# Replacing residues in a minibinder against a GntR family regulator

The target was a GntR family transcriptional regulator from Anaerococcus, or possibly one domain of it: MEDRSVNNEIRNFVAKNIINNFLKNGDKFYDKEFLINKFRVNPSYVDKTYQRLLDEDLIEAKSDYYYMKIDENKRNALIVEFANGYLNEFLKNMNSIGITNEGVYDFVSLRMNANG

The starting design was an 87-residue helical minibinder: SGIAMHAKILMLGLMLVLQVQAKQGGAEQAAKQLKGVTKVVIKQARAEAKTEEEKEEAEEAVEEIEENKDEVQEELEEMAKEQKAAQ

Backbone model:
């Protein structure tokens, strides 16, 4: 199993556009030619991306096209998913220089109290 | 537990980001997002807790998260009213 795949790259692009409200519920989803050209991948990787987005219920098939299927709950879930991933990487890096998760918690808590 | 600590750090970070967005004029959107992301974080922390110790620690974290969220929520909603009145 690949550690990173083109499916993850395309999916991350789409998810960030959902988070940023560039892609809204009911919008026509990107067609295959656009994704092939943008990511320079073969068509089979684009098909895998469509299937993944369908499985996650982020798009739906209507007539000849795929359309965005987004609500507030899905957007918030994507926000938390990406924030958690960034936090995990941040904590990994801090741990590598000797800063514990408890140390990070204490530092952030001090910043909240000082601003409050 | 690592589950409880991760959830608390994540919520603190999200609340700080939303407070910054609110000060930049997006308080109404930030207030709505705070409600939604808090529900997701709490649900995930509870689902990940398996042992009785993890479940107890997760519930303690949830109580802390909810208390902090309520304080920030009230602040963001007041800012949103002020921003609407200024427009």
């Amino acid at each position: 199993m690949e550690d990173r795949s083109v499916n993850n790259e395309i999916r991350n692009f789409v998810a960030k556009n959902i988070i940023n409200n560039f892609l809204k519920n009911g919008d026509k989803f990107y067609d295959k030619e656009f994704l092939i050209n943008k990511f320079r991948v073969n068509p089979s990787y684009v098909d895998k991306t469509y299937q993944r987005l369908l499985d996650e219920d982020l798009i739906e098939a209507k007539s000849d096209y795929y359309y965005m299927k987004i609500d507030e709950n899905k957007r918030n879930a994507l926000i938390v998913e990406f924030a958690n991933g960034y936090l995990n990487e941040f904590l990994k890096n801090m741990n590598s220089i000797g800063i514990t998760n408890e140390g990070v918690y204490d530092f952030v808590s001090l910043r909240m109290n000082a601003n409050g | 537990s690592g589950i409880a600590m991760h959830a608390k750090i994540l919520m603190l970070g999200l609340m700080l980001v939303l407070q910054v967005q609110a000060k930049q004029g997006g308080a109404e959107q930030a207030a709505k997002q705070l409600k939604g992301v808090t529900k997701v974080v709490i649900k995930q922390a509870r689902a990940e807790a398996k042992t009785e110790e993890e479940k107890e620690e997760a519930e303690e974290a949830v109580e802390e998260i909810e208390e902090n969220k309520d304080e920030v929520q009230e602040e963001l909603e007041e800012m949103a009213k002020e921003q609407k009145a200024a427009q």

The site was a helical, largely hydrophobic surface. Binder helix 1 lay across target Ala83, Asn84, Leu87 and Leu91, and along the face running from Asn101 through Tyr105 to Met112. Helix 2 covered target Asn76, Ala77 and Val80, while helix 3 hydrogen-bonded to target Tyr105.

All structures and effects described here were computed, not measured. Each trial was built on the running best and compared with it.

## Trial 1: Q33T

Binder Gln33, in helix 2, grazed target Asn76 and Ile79. Its replacement with threonine was predicted to be beneficial and was carried forward.

Thr33 kept those light contacts and brushed target Arg75, while binder Val37 now packed against target Ile79. The compact, branched side chain may have let helix 2 settle more snugly.

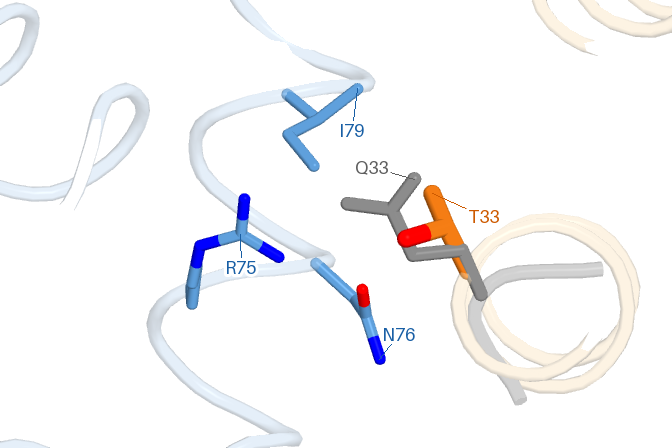
Q33T beside target Arg75, Asn76 and Ile79, with the old side chain in gray, the new one in orange and target residues in blue. Here and below, any dashes link polar atoms that lie close in one sampled model; only those that persist from model to model count as bonds in the text.

## Trial 2: K8V + M15F

In binder helix 1, Lys8 rested on target Tyr105 and Met15 on target Met112. The variant underperformed in silico and was dropped.

Val8 and Phe15 kept the same partners, but binder Ile9 lost its packing against target Leu91. Stiffer side chains may have shifted the helix, though neither replacement was tested alone.

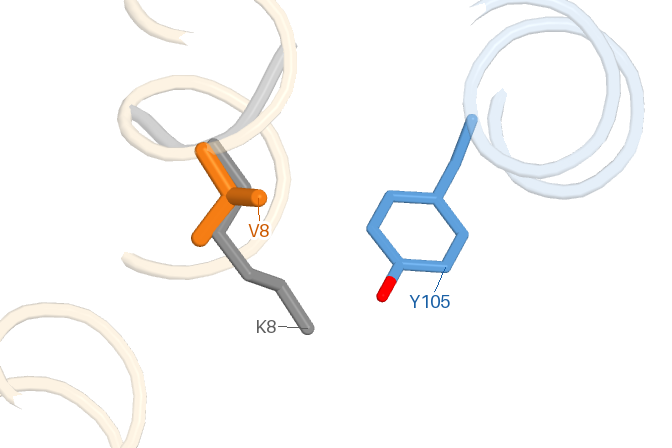
K8V beside target Tyr105.

## Trial 3: L16V + V40F

Binder Leu16, in helix 1, contacted target Met112, and Val40, in helix 2, sat against target Asn76, Ala77 and Val80. Together the replacements gave a predicted loss.

Val16 still reached Met112, and Phe40 added target Asn73 to the existing contacts. The contacts alone did not explain the result, although the ring may have been too bulky or the valine too short.

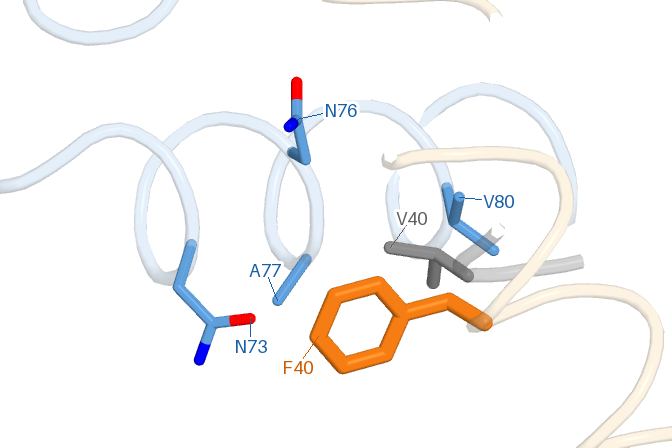
V40F with target Asn73, Asn76, Ala77 and Val80.

## Trial 4: T33Y

Binder Thr33 lay lightly against target Arg75, Asn76 and Ile79. With tyrosine there, the design was predicted to bind much more weakly.

Tyr33 found no stable partner. Packing was also lost between binder Val37 and target Ile79, and between binder Leu10 and target Asn84. The large ring probably did not fit, disturbing the seating of both helices.

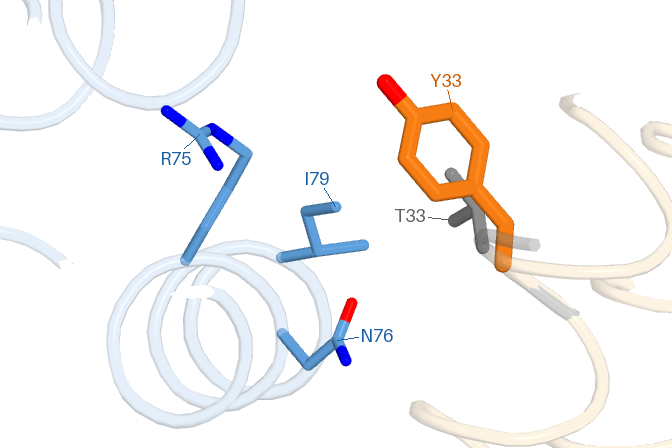
T33Y near target Arg75, Asn76 and Ile79.

## Trial 5: G13V + L16M

In binder helix 1, Gly13 had no lasting contact with the target, while Leu16 leaned on target Met112. This pair outperformed the running best in silico, and both replacements were carried forward alongside Q33T.

Val13 just reached target Val108, and Met16 packed against target Arg111 as well as Met112. Valine plausibly filled space that glycine had left empty, and flexible methionine can lie along the nonpolar stem of an arginine. The gain could not be assigned to either alone.

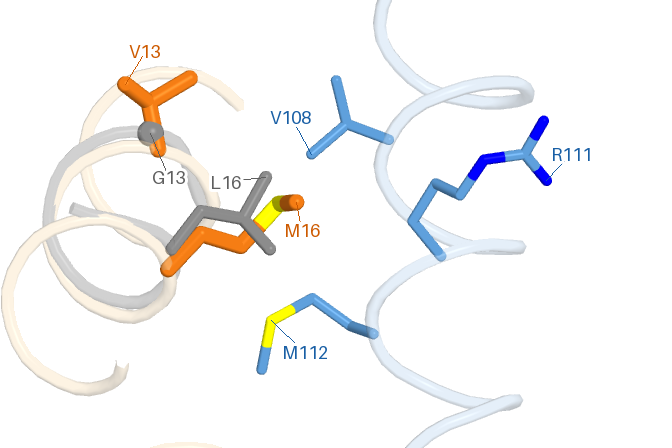
G13V and L16M with target Val108, Arg111 and Met112.

## Trial 6: G2E + V17A

Neither binder Gly2, in the N-terminal loop, nor Val17, in helix 1, consistently touched the target. The pair was predicted to be neutral and was not kept.

Glu2 skimmed target Asn101, and Ala17 stayed out of contact. Both positions seemed too peripheral for these replacements to matter.

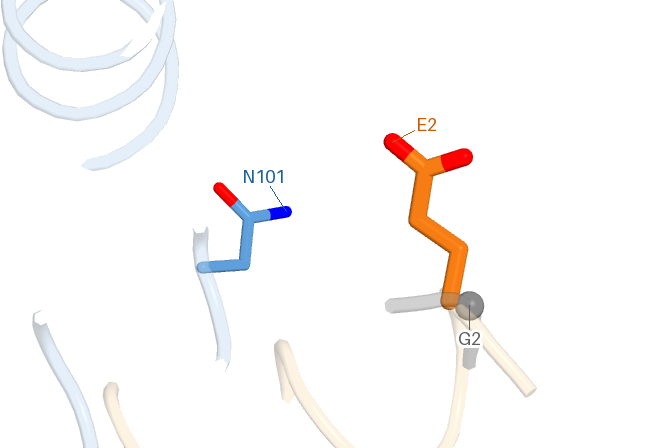
G2E beside target Asn101.

## Trial 7: G2E

Binder Gly2, which lacked a regular target partner, was next replaced alone. The prediction was essentially unchanged, so the running best stood.

Glu2 again made only glancing contact with target Asn101. This suggested that V17A had also been neutral, and that the previous pair had not hidden a gain cancelled by a loss.

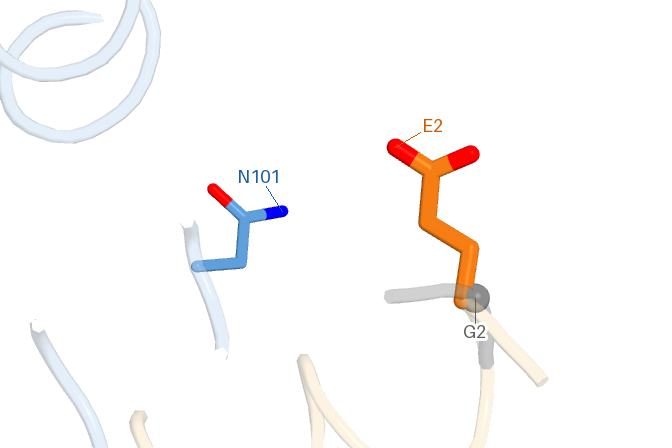
G2E as a single replacement, with target Asn101.

## Trial 8: G36L

Binder Gly36, in helix 2, was just within reach of target Asn76. Leucine here was predicted to be strongly deleterious.

Leu36 packed against Asn76, but binder Val37 lost target Ile79 and binder Val40 lost target Ala77. Glycine lets helices approach closely, so the added side chain probably acted as a wedge, making its own contact at its neighbours' expense.

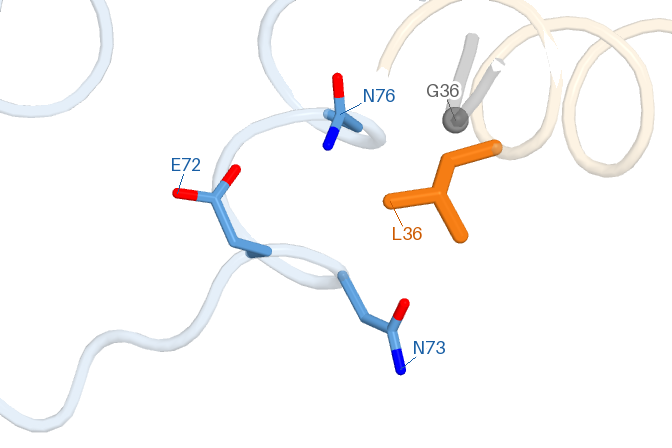
G36L with target Glu72, Asn73 and Asn76.

## Trial 9: V20E + Q44N

Binder Val20, in helix 1, had no persistent target contact, whereas Gln44, in helix 2, hydrogen-bonded to target Asn84. The variant performed on a par with the running best in silico and was set aside.

Glu20 remained off the interface. The shorter Asn44 lost the hydrogen bond and only brushed target Val80. That bond apparently contributed little, as is common where water can satisfy the same groups.

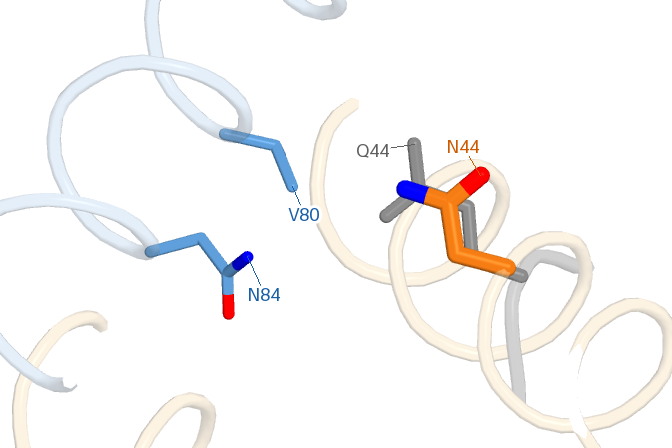
Q44N with target Val80 and Asn84.

## Trial 10: A45L + E66R

Binder Ala45, in helix 2, and Glu66, in helix 3, made no sustained contact with the target. Replacing them brought neither a predicted gain nor a loss, and the pair was not retained.

Leu45 and Arg66 did not engage the target either, which probably explained why added bulk and a reversed charge were tolerated.

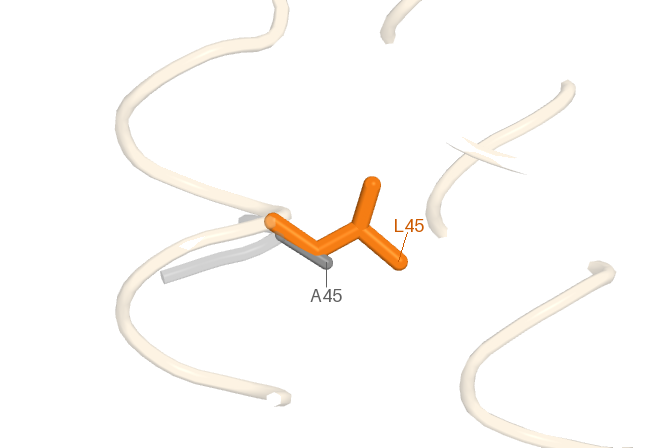
A45L, with no target residue close enough to be drawn.

## Trial 11: T33N

Binder Thr33, in light contact with target Arg75, Asn76 and Ile79, became asparagine. The result was a large predicted loss.

Asn33 still grazed Arg75 and Asn76 but no longer touched Ile79. Small size was evidently not enough. Threonine's advantage over glutamine, tyrosine and asparagine may have come from combining compactness with a methyl group suited to the nonpolar Ile79.

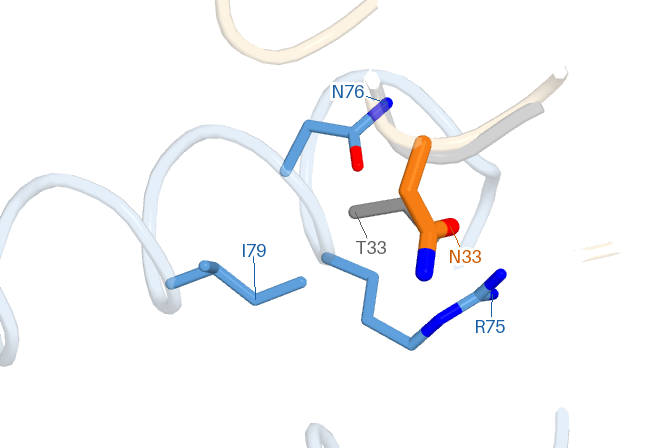
T33N near target Arg75, Asn76 and Ile79.

## Trial 12: K8H + G36S

Binder Lys8 lay against target Tyr105, and binder Gly36 skirted target Asn76. The combination underperformed severely in silico.

The binder could not be placed reliably on the target, so no new contacts could be read. Crowding at position 36 would agree with the G36L result, but His8 may also have contributed.

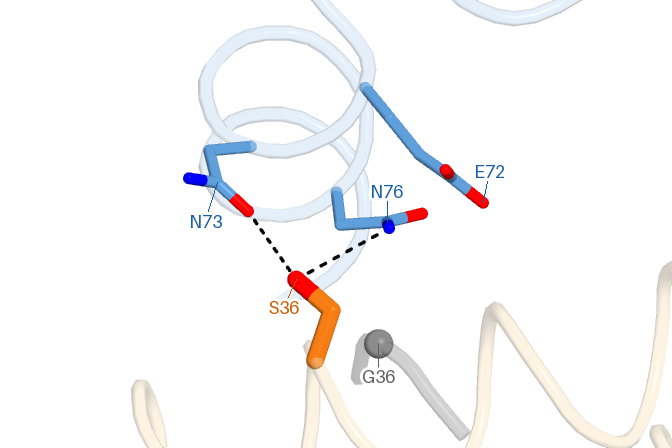
G36S with target Glu72, Asn73 and Asn76.

## Trial 13: L12N + L14F

In binder helix 1, Leu12 nestled among target Tyr105, Val108, Ser109 and Met112, while Leu14 lightly touched target Ile79 and Ala83. The variant was predicted to bind more weakly.

Asn12 hydrogen-bonded to Ser109 and kept Met112, but gave up Tyr105 and Val108. Phe14 packed against target Ile79, Val80 and Ala83. Losing leucine from a hydrophobic patch likely cost more than the new contacts returned, though the two effects were not separated.

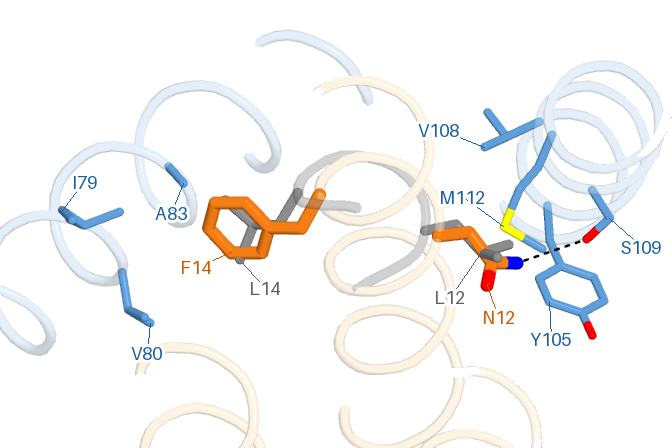
L12N and L14F with target Ile79, Val80, Ala83, Tyr105, Val108, Ser109 and Met112.

## Trial 14: E57D

Binder Glu57, in helix 3, had no stable partner on the target. Shortening it to aspartate was predicted to be neutral, and the running best stayed as it was.

Asp57 likewise formed no lasting contact. Keeping the same charge away from the interface presumably changed little that the target could sense.

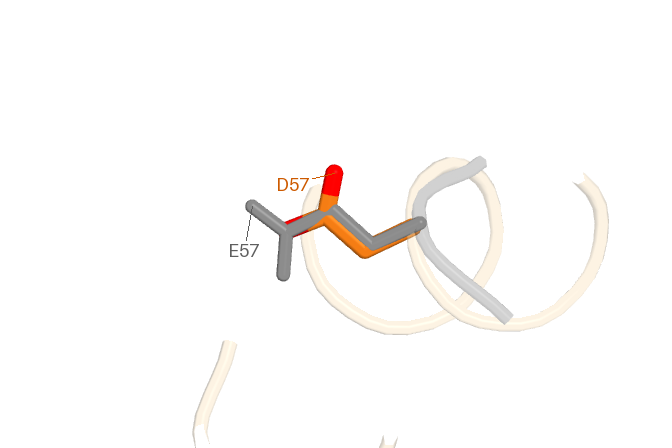
E57D, with no target residue near enough to show.

## Trial 15: V13R

Binder Val13 made slight contact with target Val108. Arginine in its place was predicted to be deleterious.

Arg13 packed against target Leu87, but binder His6 lost a hydrogen bond to target Asn88. Binder Ile9 and Met16 also parted from target Leu91 and Arg111, respectively. A long, charged side chain in these nonpolar surroundings probably displaced helix 1.

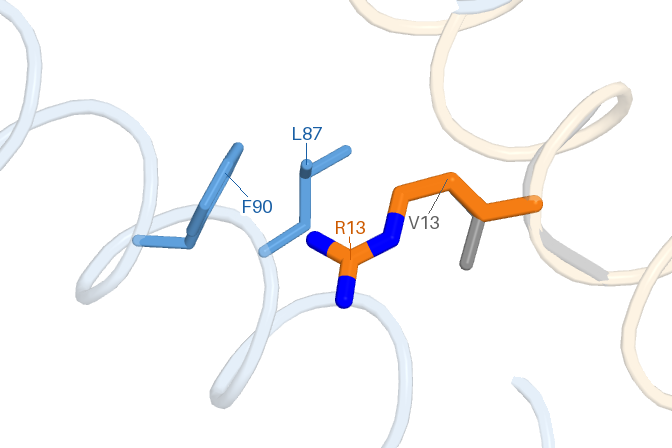
V13R with target Leu87 and Phe90.

## Trial 16: Q44V + E64F

Binder Gln44 hydrogen-bonded to target Asn84, and binder Glu64, in helix 3, to target Tyr105. Making both hydrophobic produced a predicted loss.

Val44 fell out of contact, and Phe64 packed against Tyr105 without the hydrogen bond. Binder His6 gained packing with target Asn84, while binder Met5 lost target Glu102. Since the Gln44 bond had seemed dispensable in trial 9, E64F was the likelier cause, although valine at 44 could also have mattered.

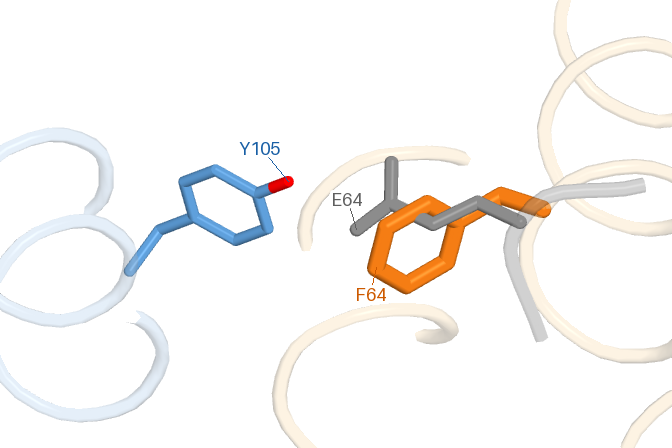
E64F beside target Tyr105.

## Trial 17: I9L + G36S

Binder Ile9, in helix 1, sat among target Leu87, Leu91, Asn101 and Tyr105, and binder Gly36 grazed target Asn76. This design was predicted to bind far more weakly.

Leu9 kept those partners and added target Val104, while Ser36 packed against Asn76 and hydrogen-bonded to it. However, binder Met16, Val40 and Gln44 lost their respective interactions with target Arg111, Ala77 and Asn84. Every variant that replaced Gly36 fared much worse, suggesting that even serine was too large, although I9L was never tested alone.

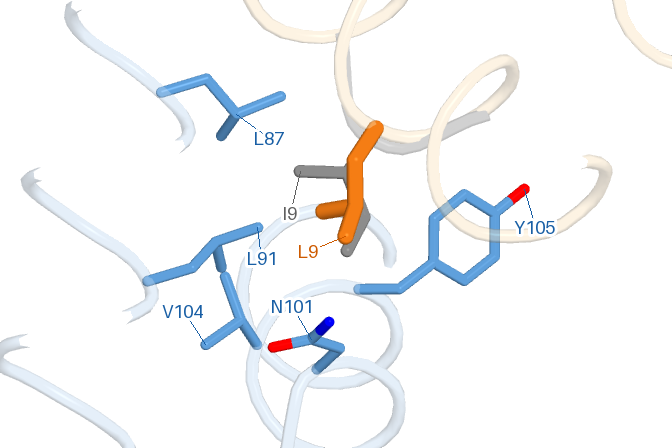
I9L among target Leu87, Leu91, Asn101, Val104 and Tyr105.

## The final design: Q33T + G13V + L16M

The overall best was the design from trial 5: SGIAMHAKILMLVLMMVLQVQAKQGGAEQAAKTLKGVTKVVIKQARAEAKTEEEKEEAEEAVEEIEENKDEVQEELEEMAKEQKAAQ

It was predicted to bind much more tightly than the starting design, and its interface was modelled with confidence.

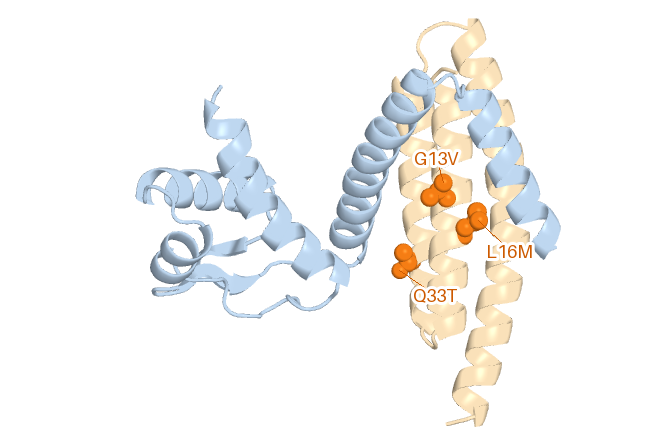
The whole final complex, with the target in pale blue, the binder in pale orange and the side chains changed by Q33T, G13V and L16M as orange spheres.

## What this target wants from a binder

The predictions favored a hydrophobic face on binder helix 1. Ile9 and Leu10 covered the region around target Leu87, Met5 and Lys8 lay against target Tyr105, and Leu12 and Met15 met target Met112. Valine at binder position 13, paired with methionine at 16, extended this face toward target Val108 and Arg111.

On binder helix 2, they favored a close fit: threonine at 33, glycine at 36, and the compact valines at 37, 40 and 41 over the target surface from Asn76 to Val80. Among the polar contacts, binder His6 bonded to target Asn84 and Asn88 but was never varied. The bond from binder Glu64 to target Tyr105 seemed more worth keeping than that from binder Gln44 to target Asn84.

The clearest things to avoid in the binder were tyrosine or asparagine at 33, leucine at 36 and arginine at 13. Paired replacements also cast doubt on serine at 36, a polar residue at 12, changes to Lys8, and aromatic rings at 15, 40 or 64. Changes away from the interface made little predicted difference, and a new contact was generally not favored when it came at the cost of existing packing.